# Side-chain changes in a nanobody against a TonB C-terminal domain protein

The target is a TonB C-terminal domain-containing protein from Bacteroidota, and the sequence used here may be a single domain of it.

Target sequence: MNPDLPVVMVVARDGSRSMFAAAEHSYLREEISKGIPFPDFARICHLEGVVNVRISTDCDGQVTVSDSTGSHPGLLGYVTDCLNSMVLRAEDSKSRDYKLMLKFTMY

Starting nanobody (VHH) sequence: QVQLQESGGGLVQAGGSLRLSCKASGIISRFTIMTWYRQAPGKERELVALILMGGVTVTVDSVKGRFTISRDNVQNTVYLEMNNLKPEDTAVYYCNARDVRLRVDYWGQGTQVTVSS

The predicted pose of the binder on its target:
Amino acid sequence: MNPDLPVVMVVARDGSRSMFAAAEHSYLREEISKGIPFPDFARICHLEGVVNVRISTDCDGQVTVSDSTGSHPGLLGYVTDCLNSMVLRAEDSKSRDYKLMLKFTMY
Amino acid sequence: QVQLQESGGGLVQAGGSLRLSCKASGIISRFTIMTWYRQAPGKERELVALILMGGVTVTVDSVKGRFTISRDNVQNTVYLEMNNLKPEDTAVYYCNARDVRLRVDYWGQGTQVTVSS
């Protein structure tokens, strides 16, 4: 595994997930999918785009966004707000870092 | 439990201005997105503008530059400042609060905006 590569996720209008991204980080992918549904404003305004973020989890599982870039400020803000609202399972009480790339598509 | 009450609608001449308010009763979580929608007679409800938890706003193209959404967290109120109103802006305007953590929506009852030519 290349630690510099982001965990890539497709956020599709119809809720479909990318089969290519399903093999690794299955817990993280499931939690992100539940926590960041395709937003109504993107469906209505026909917005597509990519959001790149770096997140960290503390020993209690609290998620914090430490770095973020995106092609559309609304999508960027939406992802950042959703991620900062998350608490992930902290099974080993260790902090962790992830690079995420979320691609919003309208299929 | 959150209840939303819109106010500030009314009859205004084209080119005029109105400020809609959406006051929330109860505790609005910090995980809440506030959105204004509108629905004209015989048409589907459409998004107008929203304000995200961190304060970023999204406004649809048809009202961009004329409408501004804002939020006062002290008064637990969201505003829609509507300027240069046109007859096609005539609609019932609804406030929506979506708690993204609980995945629930709350809706107001709506306020009528009528723009005469």
């Amino acid at each position: 595994m290349n630690p510099d590569l982001p965990v890539v996720m497709v956020v599709a209008r119809d809720g479909s997930r990318s089969m290519f991204a399903a093999a690794e980080h299955s817990y993280l992918r499931e939690e992100i999918s539940k926590g960041i549904p395709f937003p109504d404003f993107a469906r209505i305004c026909h917005l597509e785009g990519v959001v790149n973020v770096r997140i960290s989890t503390d020993c209690d599982g609290q998620v914090t966004v430490s770095d973020s870039t995106g092609s559309h400020p609304g999508l960027l803000g939406y992802v950042t707000d959703c991620l900062n609202s998350m608490v992930l399972r902290a099974e080993d009480s260790k902090s962790r870092d992830y690079k995420l790339m979320l691609k919003f598509t309208m299929y | 439990q959150v209840q939303l009450q819109e106010s500030g609608g009314g009859l205004v001449q084209a080119g005029g201005s109105l400020r809609l308010s959406c006051k929330a009763s109860g505790i609005i979580s910090r995980f809440t997105i506030m959105t204004w929608y509108r629905q004209a007679p015989g048409k589907e409800r459409e998004l107008v503008a929203l304000i995200l938890m961190g304060g970023v706003t999204v406004t649809v193209d048809s009202v961009k530059g004329r409408f501004t959404i804002s939020r006062d967290n002290v008064q637990n109120t969201v505003y829609l400042e509507m300027n240069n109103l046109k007859p096609e802006d005539t609609a019932v305007y609804y406030c929506n609060a979506r708690d993204v953590r609980l995945r629930v929506d709350y809706w107001g009852q709506g306020t009528q905006v009528t723009v005469s030519s």

The site is mostly helical. It includes the target's hydrophobic Phe41, Ile44 and Tyr78, its acidic Asp81, and Gly74 and Gly77, where the lack of a side chain leaves the helix backbone accessible.

At the start, the binder's Leu47, Leu50 and Val58 gather around target Phe41, while its Ile33 and Leu52 meet target Tyr78. Binder Met53 and Arg103 form hydrogen bonds with target Asp81 and Lys34, respectively. Numbering is sequential along each chain and follows no antibody scheme.

All structures and effects described here come from computational assessment of the interface, not from experiment. Each mutant is compared with the parent sequence, meaning the best design so far.

## CDR2 and the neighbouring loops

The first mutant carries L52I, and its predicted binding is far weaker. In the parent sequence, Leu52 of CDR2 lies against target Gly77 and Tyr78, but with isoleucine the binder cannot be placed reliably. The two side chains are isomers, which suggests that shape matters here as well as hydrophobicity.

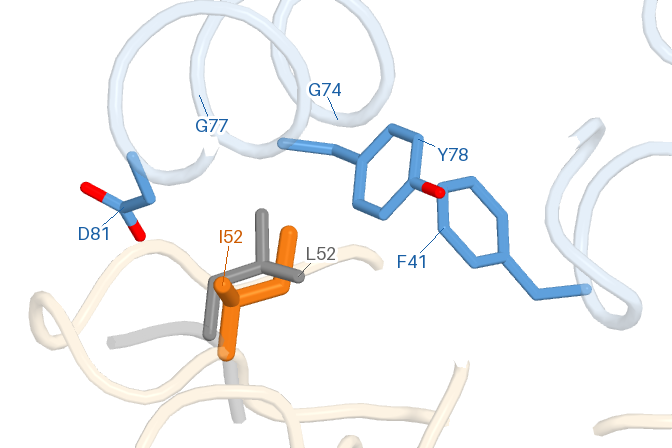
L52I near target Gly77 and Tyr78, with the old side chain in gray, the new one in orange and target residues in blue. Each close-up shows one of several predicted models, with close polar atoms joined by dashes; the discussion ignores those that don't recur across predictions.

With D99S, computed binding is essentially unchanged. Neither residue at this CDR3 position keeps a steady contact with the target. Elsewhere, binder Phe31 gains a contact with target Asn84 and binder Val56 with target Pro73, while binder Met53 stops resting against target Asp81. The change is not kept.

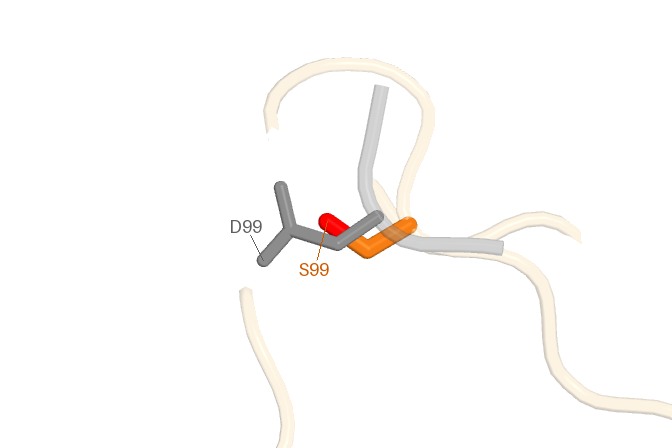
D99S, with no target residue close enough to be drawn.

L52V/R103K sends computed binding sharply down and leaves no dependable model of the complex. Valine shortens the side chain facing target Gly77 and Tyr78, and lysine replaces the arginine that hydrogen-bonds to the backbone of target Lys34. Either could be responsible, although valine branches close to the backbone just as isoleucine does.

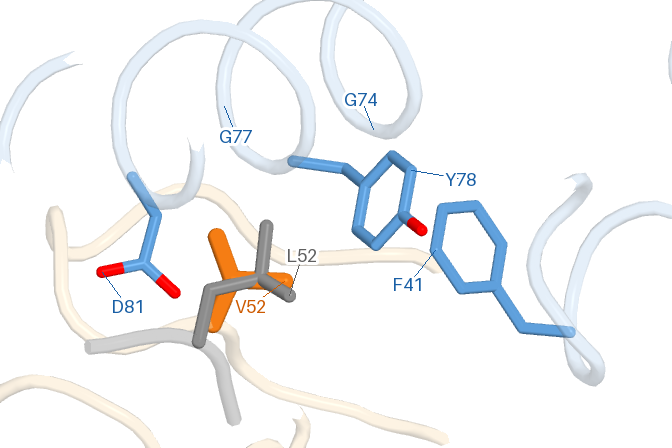
L52V beside target Gly77, Tyr78 and Asp81.

For R30N/G54F, predicted binding is much weaker, and the binder's placement becomes uncertain. In the parent sequence, Arg30 has no lasting target contact and Gly54 only grazes target Asp81. A phenyl ring may be hard to accommodate in that part of CDR2, but the two changes are not tested apart.

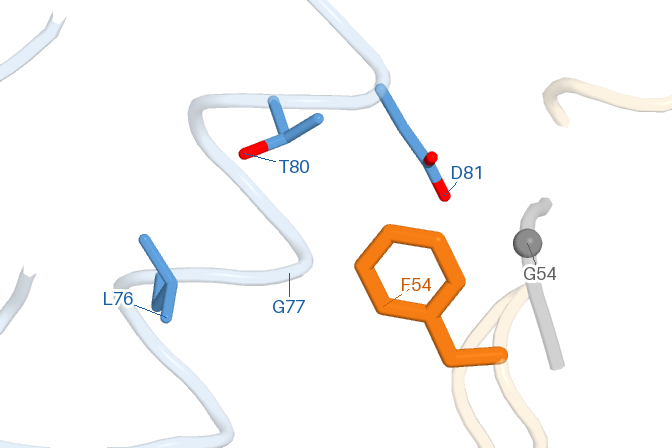
G54F near target Gly77, Thr80 and Asp81.

The F31Y/L52Y mutant has far weaker predicted binding, with no trustworthy bound arrangement. It adds a hydroxyl to the CDR1 ring that touches target Ser85 and puts a large ring where leucine meets target Gly77 and Tyr78. Crowding against that helix is a plausible cause.

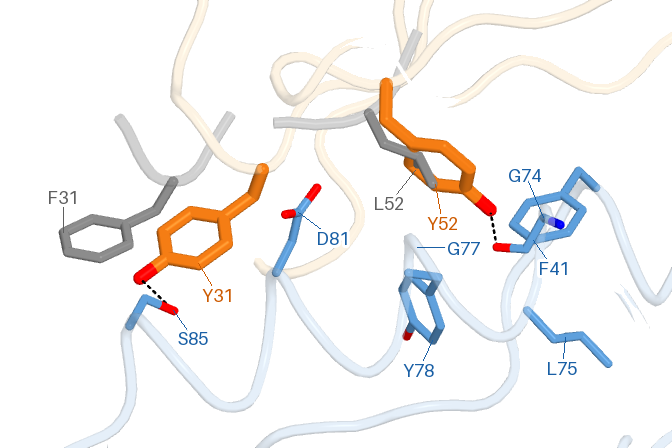
L52Y and F31Y with target Gly77, Tyr78, Asp81 and Ser85.

Computed binding drops steeply with L50Y/M53Y. In the parent sequence, Leu50 leans on target Phe41, and Met53 lies against target Asp81 while hydrogen-bonding to it through the backbone. Rigid rings may fit poorly in place of these aliphatic chains, though the mutant yields no reliable structure to show it.

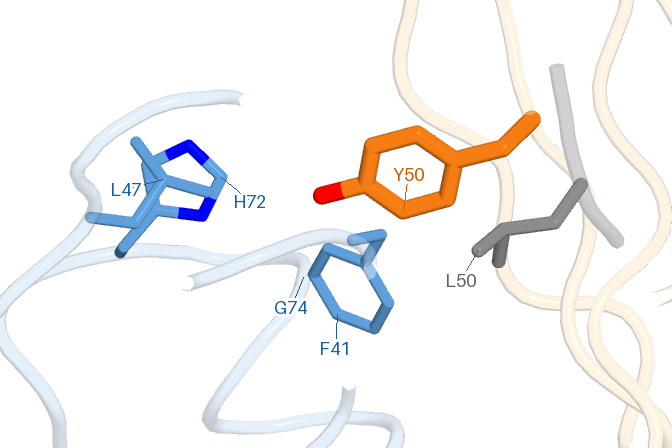
L50Y among target Phe41, Leu47, His72 and Gly74.

F31L/L52F exchanges a ring and a leucine between two loops, and predicted binding is much weaker. The original residues touch target Ser85 and the Gly77–Tyr78 stretch, respectively, but their replacements cannot be located with confidence. The binder's overall composition is identical, so the placement of bulk appears to be what counts.

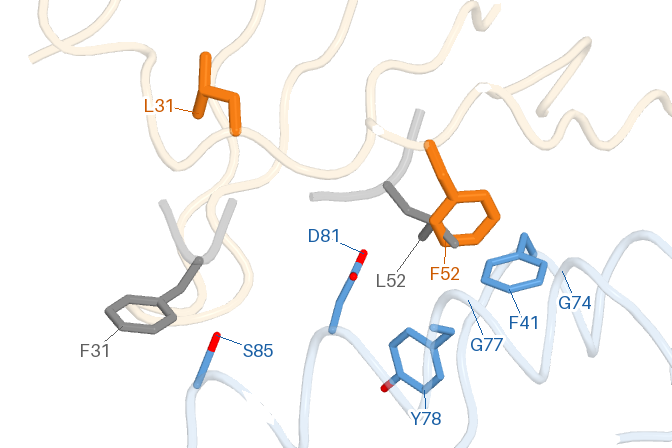
L52F and F31L near target Gly77, Tyr78 and Ser85.

## CDR3, CDR2 and the surface from target Pro39 to Asp81

With F31Q/R98E, computed binding goes up. Binder Gln31 gives up the contact with target Ser85. Binder Glu98, unlike the arginine before it, settles against target Pro39 and Asp40 and hydrogen-bonds to the Asp40 backbone. Both Glu98 and binder Asp105 sit near the negative charge of Asp40, so simple charge attraction does not explain the gain.

The binder also shifts. Its Ile33 reaches target Phe41 and its Tyr37 reaches target Ile44, while its Leu47, Met53 and Val58 lose their packing against target Ile44, Asp81 and Phe41, respectively. Neither change can be credited alone, and both enter the parent sequence.

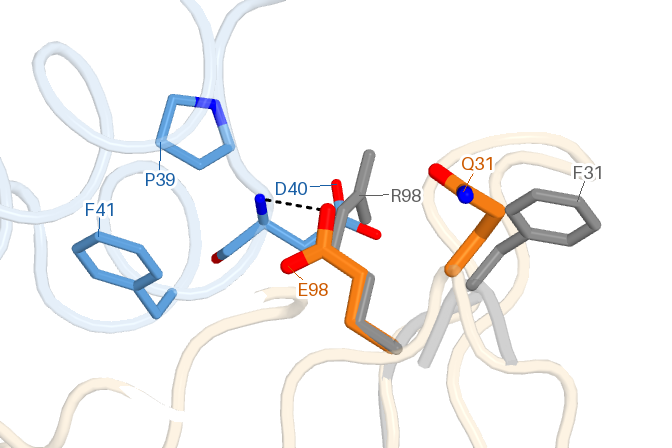
R98E and F31Q with target Pro39, Asp40 and Phe41, the old binder laid onto the new pose.

G54P/N96D makes predicted binding far weaker, and no credible complex emerges. In the parent sequence, Gly54 now forms a backbone hydrogen bond to target Asp81, while Asn96 has no stable target contact. Proline lacks a backbone amide hydrogen and restricts loop shape, either of which could hurt, as could the new charge at 96.

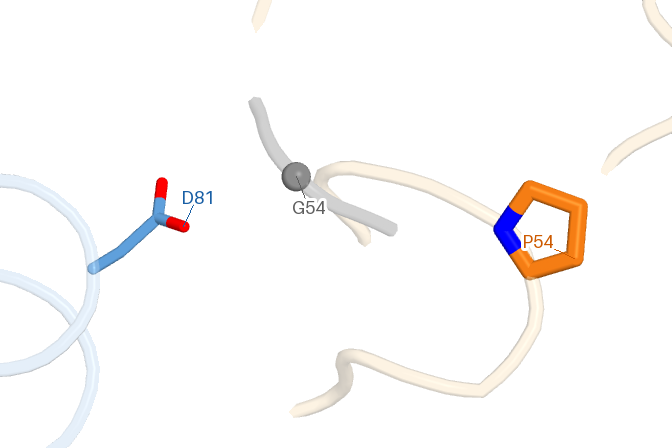
G54P beside target Asp81, with the mutant laid onto the earlier design's pose.

After L52A, computed binding falls a long way, and the binder has no well-defined position. Its Leu52 touches target Gly77, Tyr78 and Asp81 in the parent sequence. Alanine probably cannot fill that space, which, together with the isoleucine result, points to a need for leucine's particular size and shape.

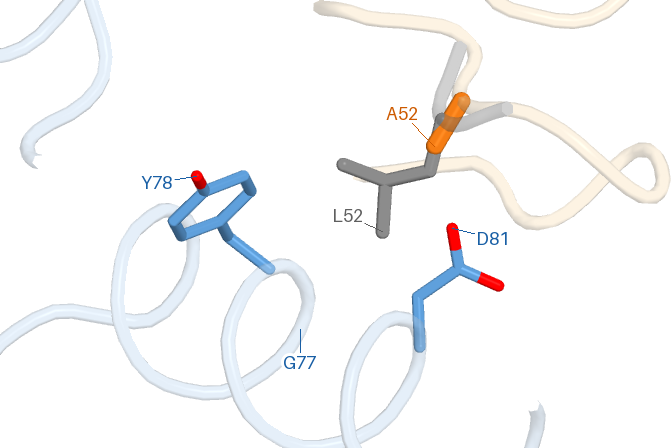
L52A with target Gly77, Tyr78 and Asp81, overlaid on the earlier design's pose.

Predicted binding is much weaker for L52S/E98W, whose complex cannot be modelled with confidence. Serine puts a small polar group where leucine covers the target helix, and tryptophan replaces the glutamate that engages target Pro39 and Asp40. Losing Leu52 may be enough, so this says little about tryptophan at 98.

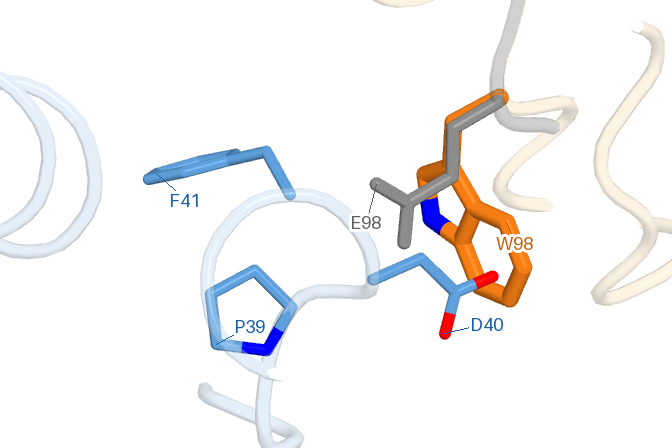
E98W near target Pro39, Asp40 and Phe41, overlaid on the earlier design's pose.

## The CDR2 strands over target Phe41 and Gly74

The single change L50W lowers computed binding. Like leucine, the tryptophan contacts target Phe41, and it also reaches target His72 and Gly74. These added contacts do not explain the loss, though the larger ring may sit less comfortably. Touching more of the target need not mean fitting it better, and Leu50 stays.

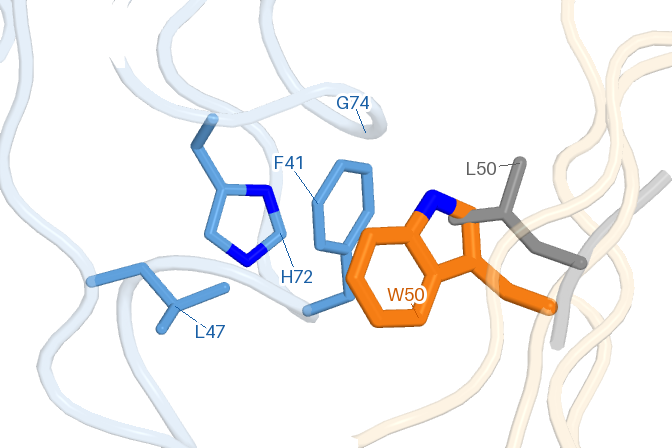
L50W with target Phe41, Leu47, His72 and Gly74.

For Q31F/V56I, predicted binding is stronger. The restored Phe31, like the glutamine it replaces, has no persistent target contact. Binder Ile56 just brushes target Asp81, where valine made no steady contact. So small a difference hardly explains the gain or shows which change provides it. Both are carried forward.

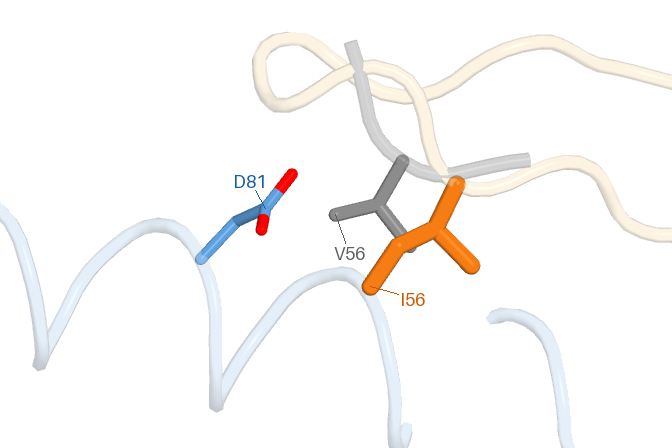
V56I beside target Asp81.

M53S/E98N brings computed binding down sharply. Binder Ser53 hydrogen-bonds to target Asp81 but lacks the contact that methionine now makes with target Tyr78, and binder Asn98 loses hold of target Pro39 and Asp40. As the binder shifts, its Phe31 regains target Ser85, but its Ile33 leaves target Phe41 and its Gly54 loses the bond to Asp81. The cost may therefore be spread across the interface.

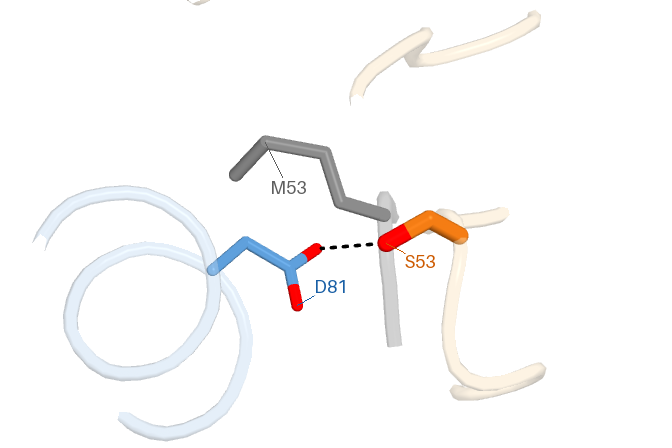
M53S beside target Asp81, with the old binder laid onto the new pose.

Computed binding rises with V58I. In the parent sequence, valine touches target Pro73 and Gly74, whereas isoleucine keeps Gly74 and exchanges Pro73 for Phe41. Its extra carbon plausibly helps it join the hydrophobic cluster around that ring. Ile58 becomes part of the parent sequence.

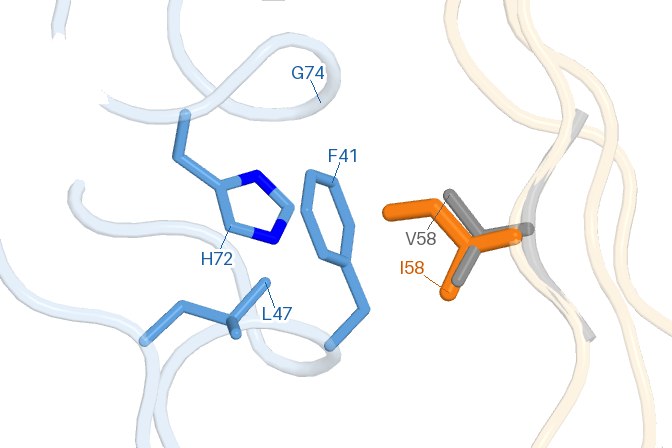
V58I with target Phe41, His72 and Gly74, the old binder laid onto the new pose.

## CDR1 and CDR2 around target Tyr78 and Asp81

The I33Q/G54H mutant shows far weaker predicted binding and no settled way of sitting on the target. Glutamine puts a polar amide where isoleucine meets the rings of target Phe41 and Tyr78. Histidine adds bulk where the glycine backbone bonds to target Asp81. Either could disrupt the fit.

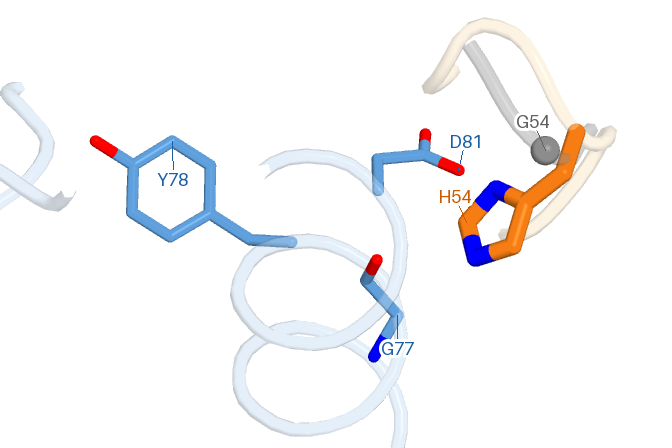
G54H near target Gly77, Tyr78 and Asp81.

With L52V/M53F, computed binding goes far down, and the modelled complex is unreliable. In the parent sequence, Leu52 covers target Gly77 and Tyr78, and Met53 holds target Asp81. The result fits the other replacements of Leu52, so the effect of the phenylalanine remains unknown.

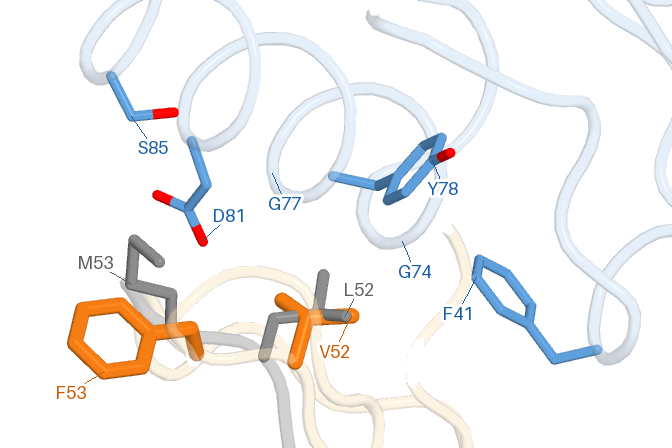
L52V and M53F with target Gly77, Tyr78, Asp81 and Ser85.

T32Y/I58E greatly weakens predicted binding, leaving the binder's position in doubt. Tyrosine enlarges a small residue that rests against target Tyr78. Glutamate puts a charge where isoleucine meets target Phe41 and Gly74. Crowding and the cost of burying a carboxylate are both reasonable suspects.

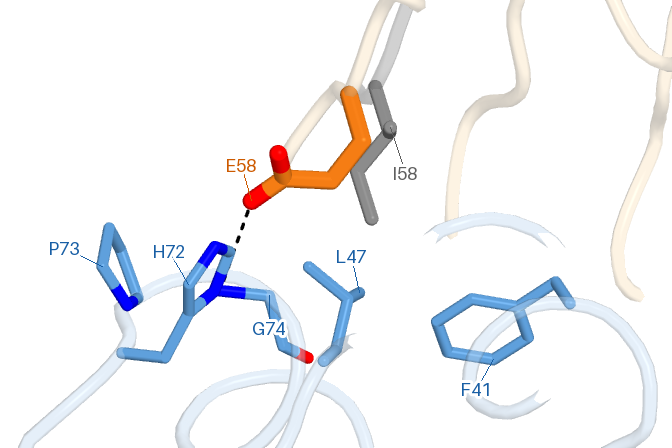
I58E near target Phe41, Pro73 and Gly74.

Predicted binding is far weaker with G54Y. The tyrosine keeps the backbone hydrogen bond to target Asp81 and also lies against that residue, so the contacts do not account for the loss. Glycine may permit a loop conformation that other residues strain, which would also fit the phenylalanine, proline and histidine mutants.

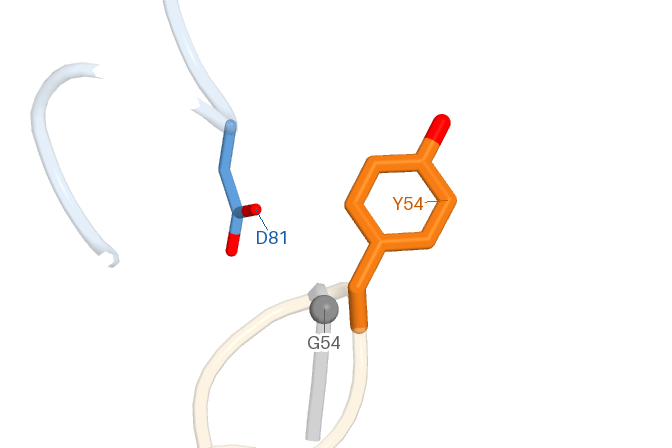
G54Y beside target Asp81.

## The whole interface

The best design carries V56I/V58I/R98E, with position 31 back to phenylalanine, and its predicted binding is far stronger than that of the starting nanobody.

Final sequence: QVQLQESGGGLVQAGGSLRLSCKASGIISRFTIMTWYRQAPGKERELVALILMGGITITVDSVKGRFTISRDNVQNTVYLEMNNLKPEDTAVYYCNAEDVRLRVDYWGQGTQVTVSS

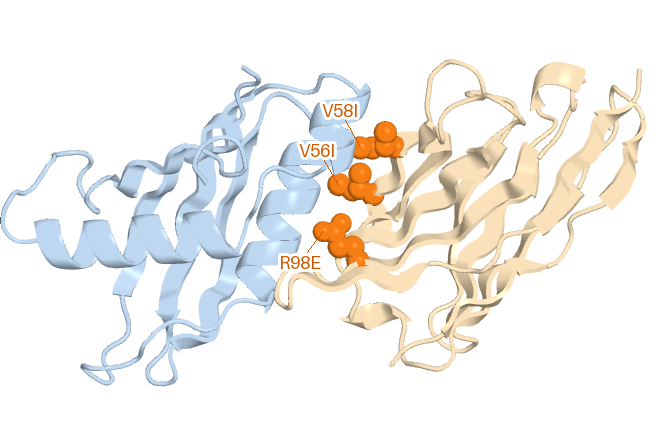
The final complex, with the target in pale blue, the binder in pale orange and the side chains that differ from the start as orange spheres.

The predictions favor medium-sized aliphatic side chains around the target's aromatic rings. Binder Ile33, Leu47, Leu50 and Ile58 surround target Phe41, while binder Thr32, Ile33 and Leu52 meet target Tyr78. The backbone of binder Met53 and Gly54 hydrogen-bonds to target Asp81. In CDR3, Val100 touches target Pro37 and Arg103 bonds to the backbone of target Lys34.

The clearest computed preferences in the binder, each backed by a single change, are leucine at 52, glycine at 54, leucine over tryptophan at 50 and isoleucine over valine at 58. Ile56 and Glu98 are favored less certainly, since each arrives with another change and neither is among the final model's main contacts.

The predictions argue against reshaping Leu52, giving position 54 a side chain or placing an aromatic ring at 50. On the weaker evidence of paired changes, they also disfavor replacing Met53 or putting polar groups at 33 and 58. Overall, they favor a binder that preserves the tip of CDR2 and extends its hydrophobic contact with target Phe41 in small steps.